# Fitting an antibody to a bacterial ArsR regulator

A surface that mixes charges, exposed backbone and hydrophobic side chains poses a chemical problem: a binder must cover the nonpolar parts while replacing the hydrogen bonds that polar groups made with water. The target here, an ArsR family transcriptional regulator from Pseudomonadota, presented such a surface to an antibody Fv. All structures and binding effects described below came from a structure prediction model, not from experiments.

Target sequence: MTYSESVAADRRLLILRALRESHEYTAAARLLRVFLGSFGRPVSADLVESELAWLAEQGLVTIRAGGETIATLTPRGADAANGLTRVPGVRRPEPGE

Starting Fv: VH: QVQLQESGPGLVKPSETLSLTCTVSGFSVRFGFWHWVRQAPGKGLEWLGVIMNFRRTQYNTPFTSRLTISVDTSKNQFSLKLSSVTAADTAVYYCAREEDESLDHWGQGTLVTVSS VL: EIVLTQSPDFQSVTPKEKVTITCRASQSVGKYLHWYQQKPDQSPKLLIKHASTLESGIPSRFSGSGSGTDFTLTINSLEAEDAATYYCQQGYDFPLTFGQGTKLEIK

The two are predicted to dock like this:
């Protein structure tokens, strides 16, 4: 795994964790971008959209369009966020995370 | 705004352990990727290692047996310990924060001299 | 490990001139190439990230280009305060590495 792949895997876990802590496990891409910035991961809006599309392809979130992208965490996504399942391309949380 | 400040002894005897601390303000050390980089006098920059999300470390290959990077979340600090130092470890040591895959915030640097 | 080779090692330049510094990677780093400026007795300062993205607060006379193995930092209309050493750094693969540096002096 390259360093750049590790950074992407970390960013994806942060998105899943943000959704886990969100009301109804749901958040707009704009809010997820704000969360990433507050955790030292400021990224472009396009990158957040790309990450959400990738996470949806893995069955970790569902996406609903409606002027702005809305993501909802799936049960499998929650398992990945909690370290209960292993998803290549998503960092596994450490004990105490 | 995020600020980083290195601290520690400026003189270390050969074979002993170099120990430095980086104090972080304006951002929680629990989040993000925190690096150590050094620069021998008159030389270029050398990456030493990173601590990610206060727990996961990766070290540059020559340092894997001698280097420890750790976090103290209660003091909002991260630290470097380099054991068994020699004159080759004399350098200015920088702590830095990674943002968006580049090192966007650096401490001012601290010179550590290894000498008997 | 990925070796970054900068060219030139040293250049003496006249103010207002265009300066070009190159960085060549021993293998592809995609766009994961960053540029830093270091003035004497100061810490490095990020100028350009991801090959071409100008960091906030950096003057527009600085620009970067390239991808893969060949990268360029350009200073259009050099100013006296640009006298410094410039480093490229790859963030693609472990271990992270820097170029050897390019020192610019003012004539």
């Amino acid at each position: 795994m390259t360093y750049s792949e590790s950074v992407a895997a970390d960013r994806r876990l942060l998105i899943l964790r943000a959704l886990r802590e969100s009301h109804e496990y749901t958040a707009a891409a704009r809010l997820l971008r704000v969360f990433l910035g507050s955790f030292g991961r400021p990224v472009s809006a396009d990158l957040v959209e790309s990450e959400l599309a990738w996470l949806a392809e893995q069955g970790l979130v569902t996406i609903r369009a409606g002027g702005e992208t809305i993501a909802t965490l799936t049960p499998r996504g929650a398992d990945a966020a909690n370290g209960l399942t292993r998803v290549p391309g998503v960092r596994r949380p450490e004990p105490g995370e | 705004q995020v600020q980083l400040q290195e601290s520690g002894p400026g003189l270390v005897k050969p074979s002993e352990t170099l120990s430095l601390t980086c104090t972080v303000s304006g951002f929680s050390v629990r989040f993000g990727f925190w690096h150590w980089v050094r620069q021998a006098p008159g030389k270029g920059l050398e990456w030493l290692g990173v601590i990610m999300n206060f727990r996961r470390t990766q070290y540059n290959t020559p340092f894997t047996s001698r280097l420890t990077i750790s976090v103290d979340t209660s003091k909002n600090q991260f630290s470097l310990k380099l054991s068994s130092v020699t004159a080759a470890d004399t350098a200015v040591y920088y702590c830095a924060r990674e943002e968006d895959e580049s090192l966007d915030h650096w401490g001012q640097g601290t010179l550590v001299t290894v000498s008997s | 490990e990925i070796v970054l080779t900068q060219s030139p090692d040293f250049q003496s330049v006249t103010p207002k001139e265009k300066v070009t510094i190159t960085c060549r990677a021993s293998q592809s780093v995609g766009k994961y190439l960053h540029w830093y400026q270091q003035k004497p007795d100061q810490s490095p300062k990020l100028l350009i990230k991801h090959a071409s993205t100008l960091e906030s607060g950096i003057p527009s006379r600085f620009s970067g280009s390239g991808s893969g193995t060949d990268f360029t930092l350009t200073i259009n209309s050099l100013e006296a305060e640009d006298a410094a050493t410039y480093y490229c750094q790859q963030g693609y693969d472990f271990p992270l590495t820097f170029g050897q540096g390019t020192k610019l002096e003012i004539k």

Binder residues are labelled HC (heavy chain) or LC (light chain), and unlabelled residues are the target's. Numbering is sequential along each chain and follows no antibody scheme.

Initially, the light chain met the target's N-terminus from T2 to S4. The heavy chain reached Y3, the helical residues V7, D10 and R11, the stretch from S38 to P42, and the C-terminal loop.

## 1. HC N53I

With HC N53I, predicted affinity fell sharply from that of the starting design. This CDR-H2 asparagine had hydrogen-bonded to D10 and R41, and the variant could not be placed reliably on the target. An amide can both donate to a carboxylate and accept from an arginine, so isoleucine's inability to do either was a likely cause.

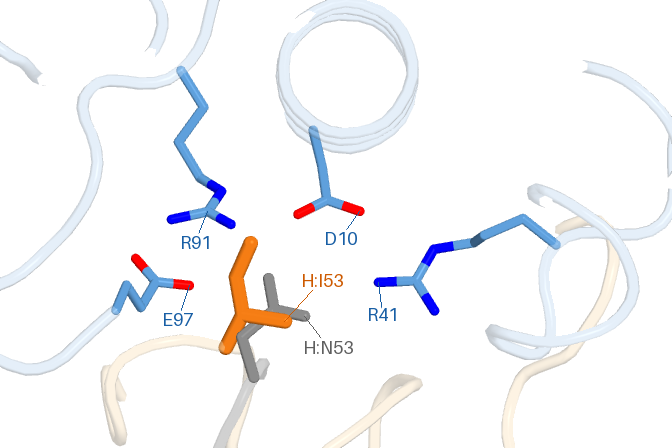
HC N53I is laid onto the earlier pose near D10 and R41, with the old side chain gray, the new one orange and target residues blue. Here and below, any dashes link polar atoms that lie close in one sampled model; the description keeps to bonds found in a majority of the models.

## 2. HC N53W

Tryptophan at the same position, HC N53W, underperformed the start in silico. The binding pose was again uncertain. Tryptophan has a hydrogen-bond donor but lacks the amide oxygen and is much larger, so it probably could not reproduce the link between D10 and R41.

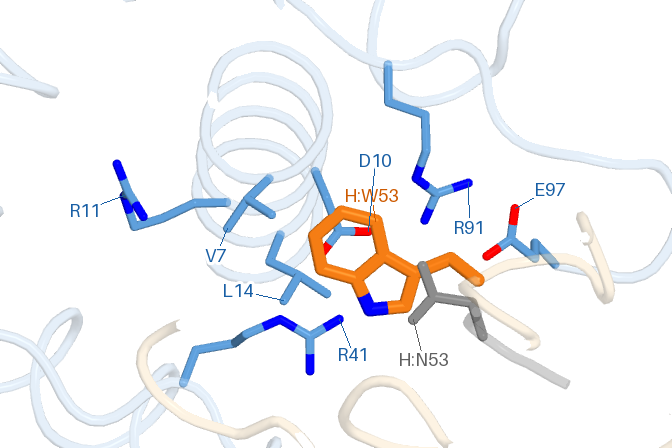
HC N53W is overlaid on the earlier pose, among target residues including D10, R11 and R41.

## 3. HC E99A/LC D93T

The paired change HC E99A/LC D93T ranked far worse than the start. HC E99 had rested against P42 and LC D93 against T2, and no dependable complex emerged once they were replaced. Lost packing or lost negative charge may have mattered, but the two changes could not be judged separately.

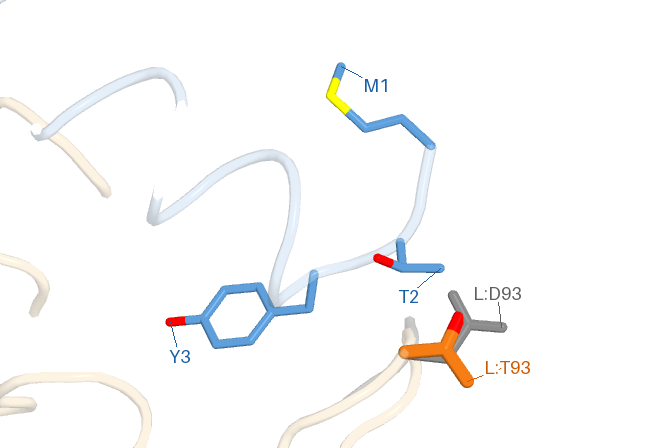
LC D93T is shown beside M1, T2 and Y3.

## 4. HC F33V

HC F33V was predicted to weaken binding. The phenylalanine in CDR-H1 had lain across V7, D10 and R41, whereas the valine variant had no well-defined pose. A short, branched side chain probably could not span the surface that the ring had covered.

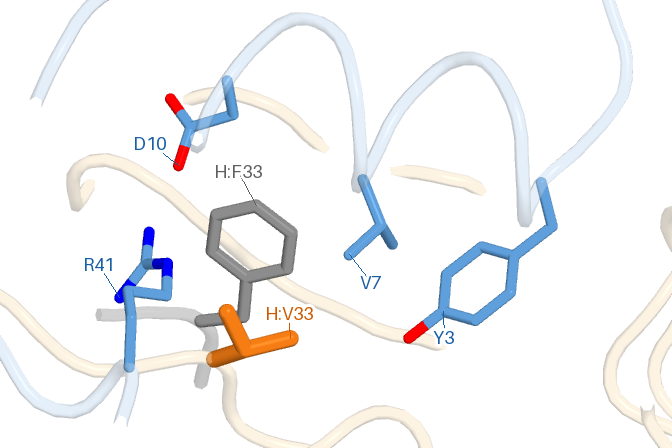
HC F33V appears with Y3, V7, D10 and R41.

## 5. HC R56H

Predicted affinity fell steeply with HC R56H. The CDR-H2 arginine had packed against E94 while sitting near the like charge of R91. Histidine might have eased that repulsion, yet the model could no longer position the antibody with confidence. Arginine's reach and attraction to E94 may have outweighed the cost of its positive neighbour.

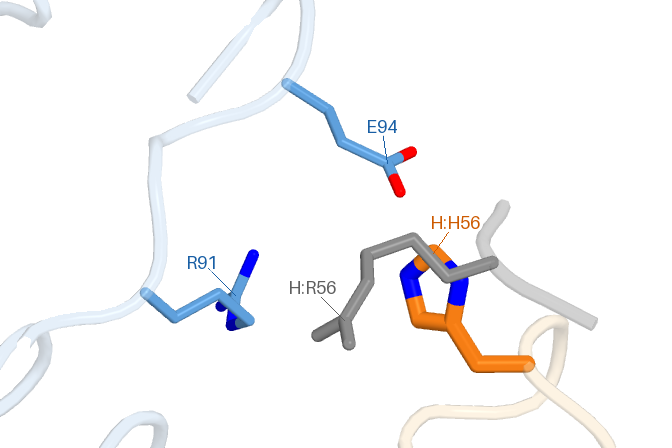
HC R56H is drawn with R91 and E94.

## 6. LC F94A

LC F94A outperformed the start in silico by a wide margin and became the best design so far. The CDR-L3 phenylalanine had only grazed Y3, but alanine packed against it, and HC D100 gained a salt bridge to R11. Removing a bulky ring that contributed little contact may have let the antibody settle more favourably.

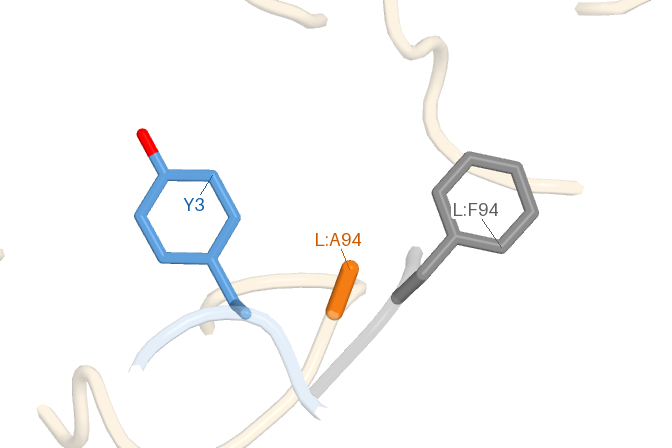
LC F94A is shown next to Y3.

## 7. LC Y92K

Added to that design, LC Y92K left predicted affinity about level and was not kept. Lysine preserved the backbone hydrogen bonds to Y3 and S4 and exchanged packing on T2 for a backbone hydrogen bond. Reliance on the main chain probably explained this tolerance. Elsewhere, heavy-chain contacts formed with P42 and S44, while others, including the HC D100 bridge to R11, disappeared.

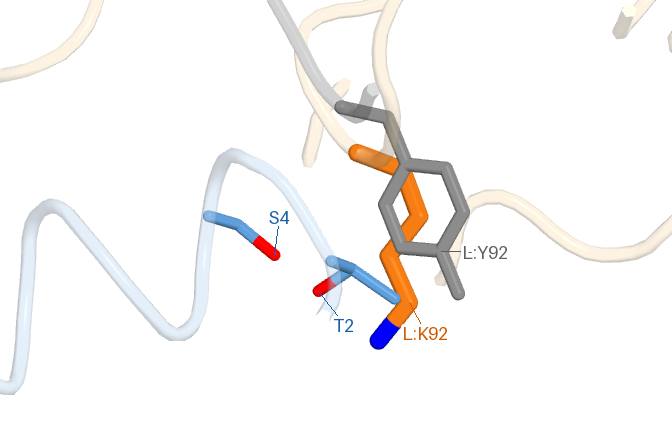
LC Y92K appears alongside T2 and S4.

## 8. LC G91N/LC Y92H

LC G91N/LC Y92H ranked about the same as the best design so far and was set aside. Asparagine packed on Y3, which glycine had hardly reached, while histidine retained the backbone pairing and added a hydrogen bond to S4. HC D100 gained a backbone bond to P42 but lost its bridge to R11, and HC E101 left V7. The gains and losses may have cancelled.

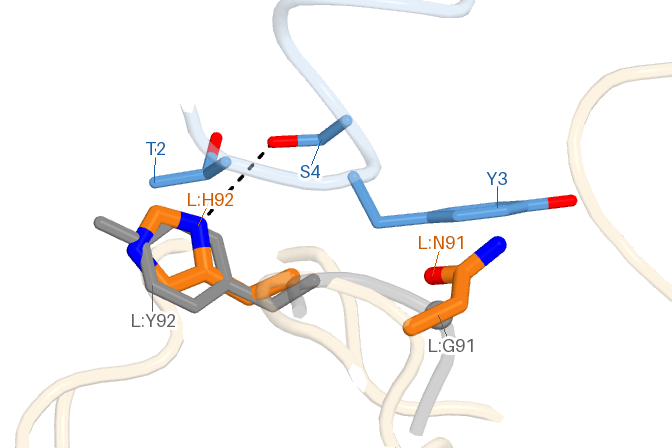
LC G91N and LC Y92H are drawn with T2, Y3 and S4.

## 9. HC R55E

The charge reversal HC R55E made little difference to predicted binding and was not carried forward. Arginine had formed a salt bridge with E94 and a hydrogen bond to the P95 backbone, whereas glutamate found no lasting partner. HC R56 also lost hold of E94. New CDR-H3 contacts with P42 and S44 possibly compensated.

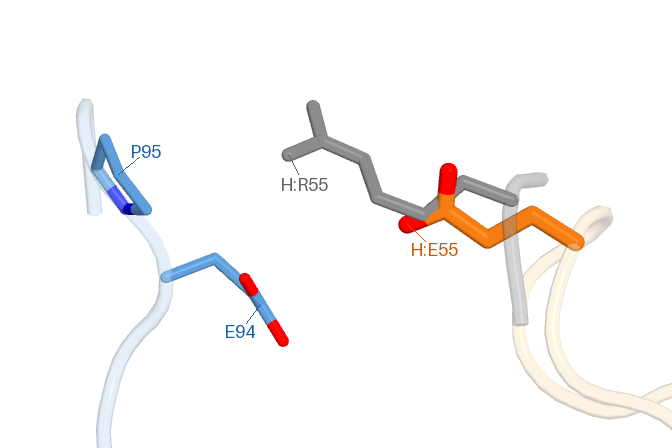
HC R55E is shown with E94 and P95.

## 10. LC Y32H

Predicted affinity rose with LC Y32H, which joined LC F94A in the best design so far. Both rings at this CDR-L1 position packed on S4, and HC E101 lost its contact with V7. A smaller polar ring may have suited the serine, but the contacts did not explain the gain.

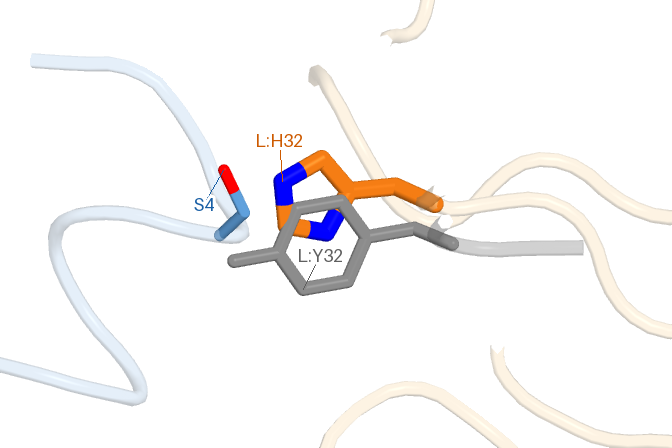
LC Y32H appears beside S4.

## 11. HC V50F/HC R55E

Together, HC V50F/HC R55E were predicted to weaken binding greatly. Valine had just brushed Y3, arginine had paired with E94, and the variant yielded no trustworthy pose. Because HC R55E alone had been neutral, crowding near Y3 by phenylalanine was a plausible cause. That earlier trial used a different background, however, and HC V50F was never tested alone.

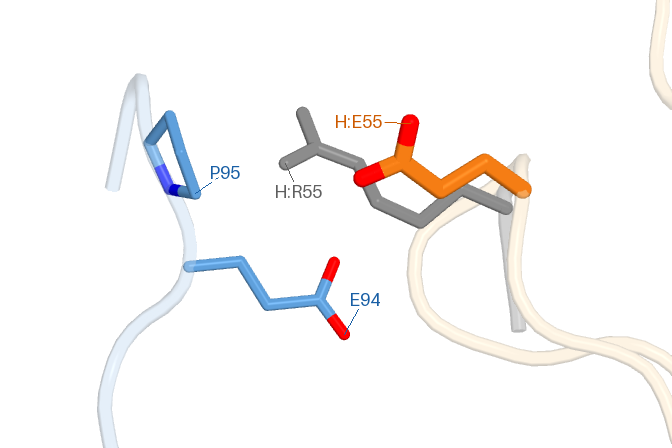
HC R55E is superimposed on the earlier pose near E94 and P95.

## 12. HC unchanged, LC L96E

LC L96E ranked far worse than the best design so far. Glutamate still touched Y3, as leucine had, but HC F33 lost its packing on V7 and LC Y92 lost a backbone hydrogen bond to T2. Taking a carboxylate out of water is costly without a countercharge, which probably made it a poor substitute for leucine beside this ring.

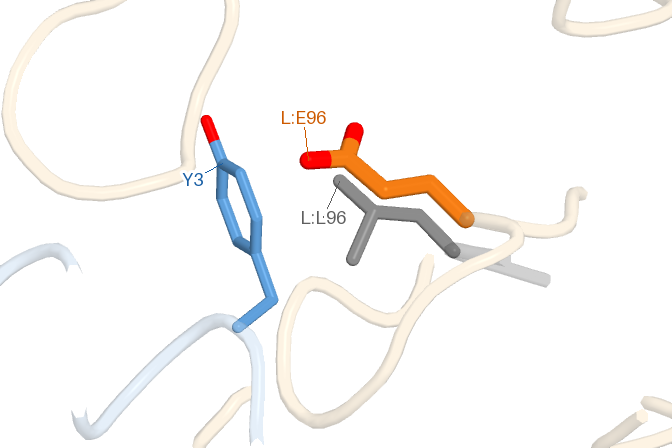
LC L96E is drawn next to Y3.

## 13. HC G32A/HC D104Q

HC G32A/HC D104Q was predicted to strengthen binding, and both changes were kept. Glycine had lightly touched F39, G40 and R41, while alanine skimmed only R41. HC position 104 had no persistent target contact before or after, and HC R55 lost its salt bridge to E94. These contacts offered no explanation. An effect on loop shape or flexibility was possible, but neither change could be credited alone.

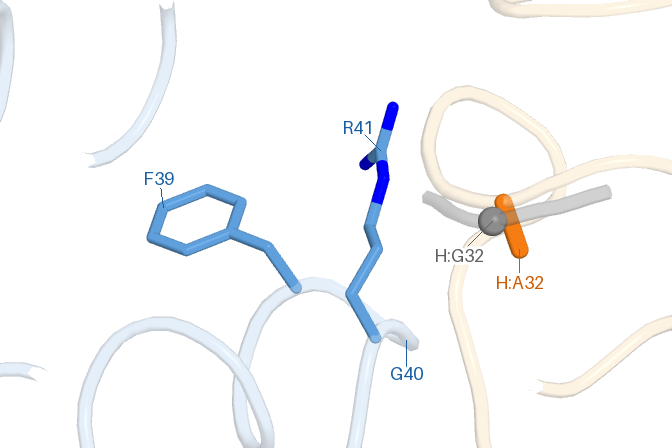
HC G32A is shown with F39, G40 and R41.

## 14. HC F31Y/HC R56Y

The variant HC F31Y/HC R56Y underperformed the best design so far in silico. HC Y31 maintained packing on F39, while HC Y56 replaced the salt bridge to E94 with a hydrogen bond and packing. Contacts from HC R55 to P95 and from HC D100 to V43 vanished. A cost for losing the arginine would agree with trial 5, although this pair did not isolate it.

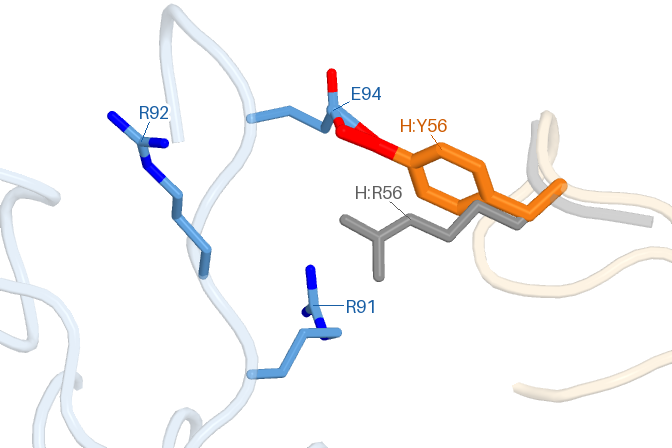
HC R56Y appears with R91, R92 and E94.

## 15. HC F31N

HC F31N ranked roughly level with the best design so far and was not adopted. Asparagine still packed on F39 and added a backbone hydrogen bond to R41, while some contacts with Y3, S4 and V43 were lost elsewhere. An aromatic ring therefore seemed dispensable here.

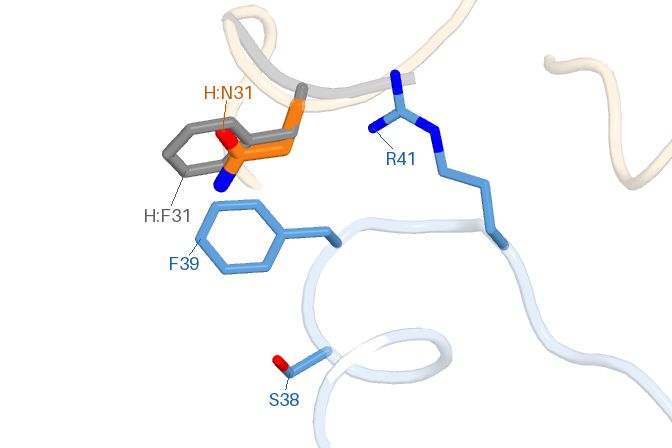
HC F31N is drawn with S38, F39 and R41.

## What the predictions favoured

The best design overall came from trial 13. It carried HC G32A/HC D104Q/LC Y32H/LC F94A, ranked far better than the start and had a confidently predicted interface.

Final Fv: VH: QVQLQESGPGLVKPSETLSLTCTVSGFSVRFAFWHWVRQAPGKGLEWLGVIMNFRRTQYNTPFTSRLTISVDTSKNQFSLKLSSVTAADTAVYYCAREEDESLQHWGQGTLVTVSS VL: EIVLTQSPDFQSVTPKEKVTITCRASQSVGKHLHWYQQKPDQSPKLLIKHASTLESGIPSRFSGSGSGTDFTLTINSLEAEDAATYYCQQGYDAPLTFGQGTKLEIK

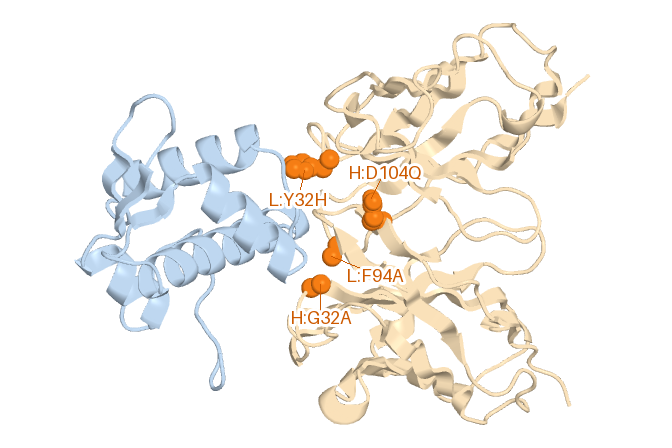
The final complex is shown with the target pale blue, the binder pale orange and side chains that differ from the start as orange spheres.

At the target's N-terminus, the predictions favoured modest nonpolar side chains around Y3, namely LC A94 and LC L96, with HC E98 supplying a hydrogen bond. Histidine was preferred to tyrosine at LC position 32, beside S4. LC position 92 paired with the target's backbone and tolerated quite different side chains.

In the centre, the favoured features were a small amide at HC N53 for D10 and R41, and an aromatic ring at HC F33 over V7 and D10. HC F27 covered S38 to G40, HC E99 lay on P42, and the acidic HC D100 paired with R11. Near E94, arginine was preferred at HC position 56, whereas HC position 55 was more forgiving.

The predictions argued against hydrophobic replacements for HC N53, shrinking HC F33, replacing HC R56, a large ring at LC position 94 and a negative charge at LC position 96. On the weaker evidence of paired changes, they also discouraged added bulk at HC position 50 and removing the acids at HC E99 and LC D93 together.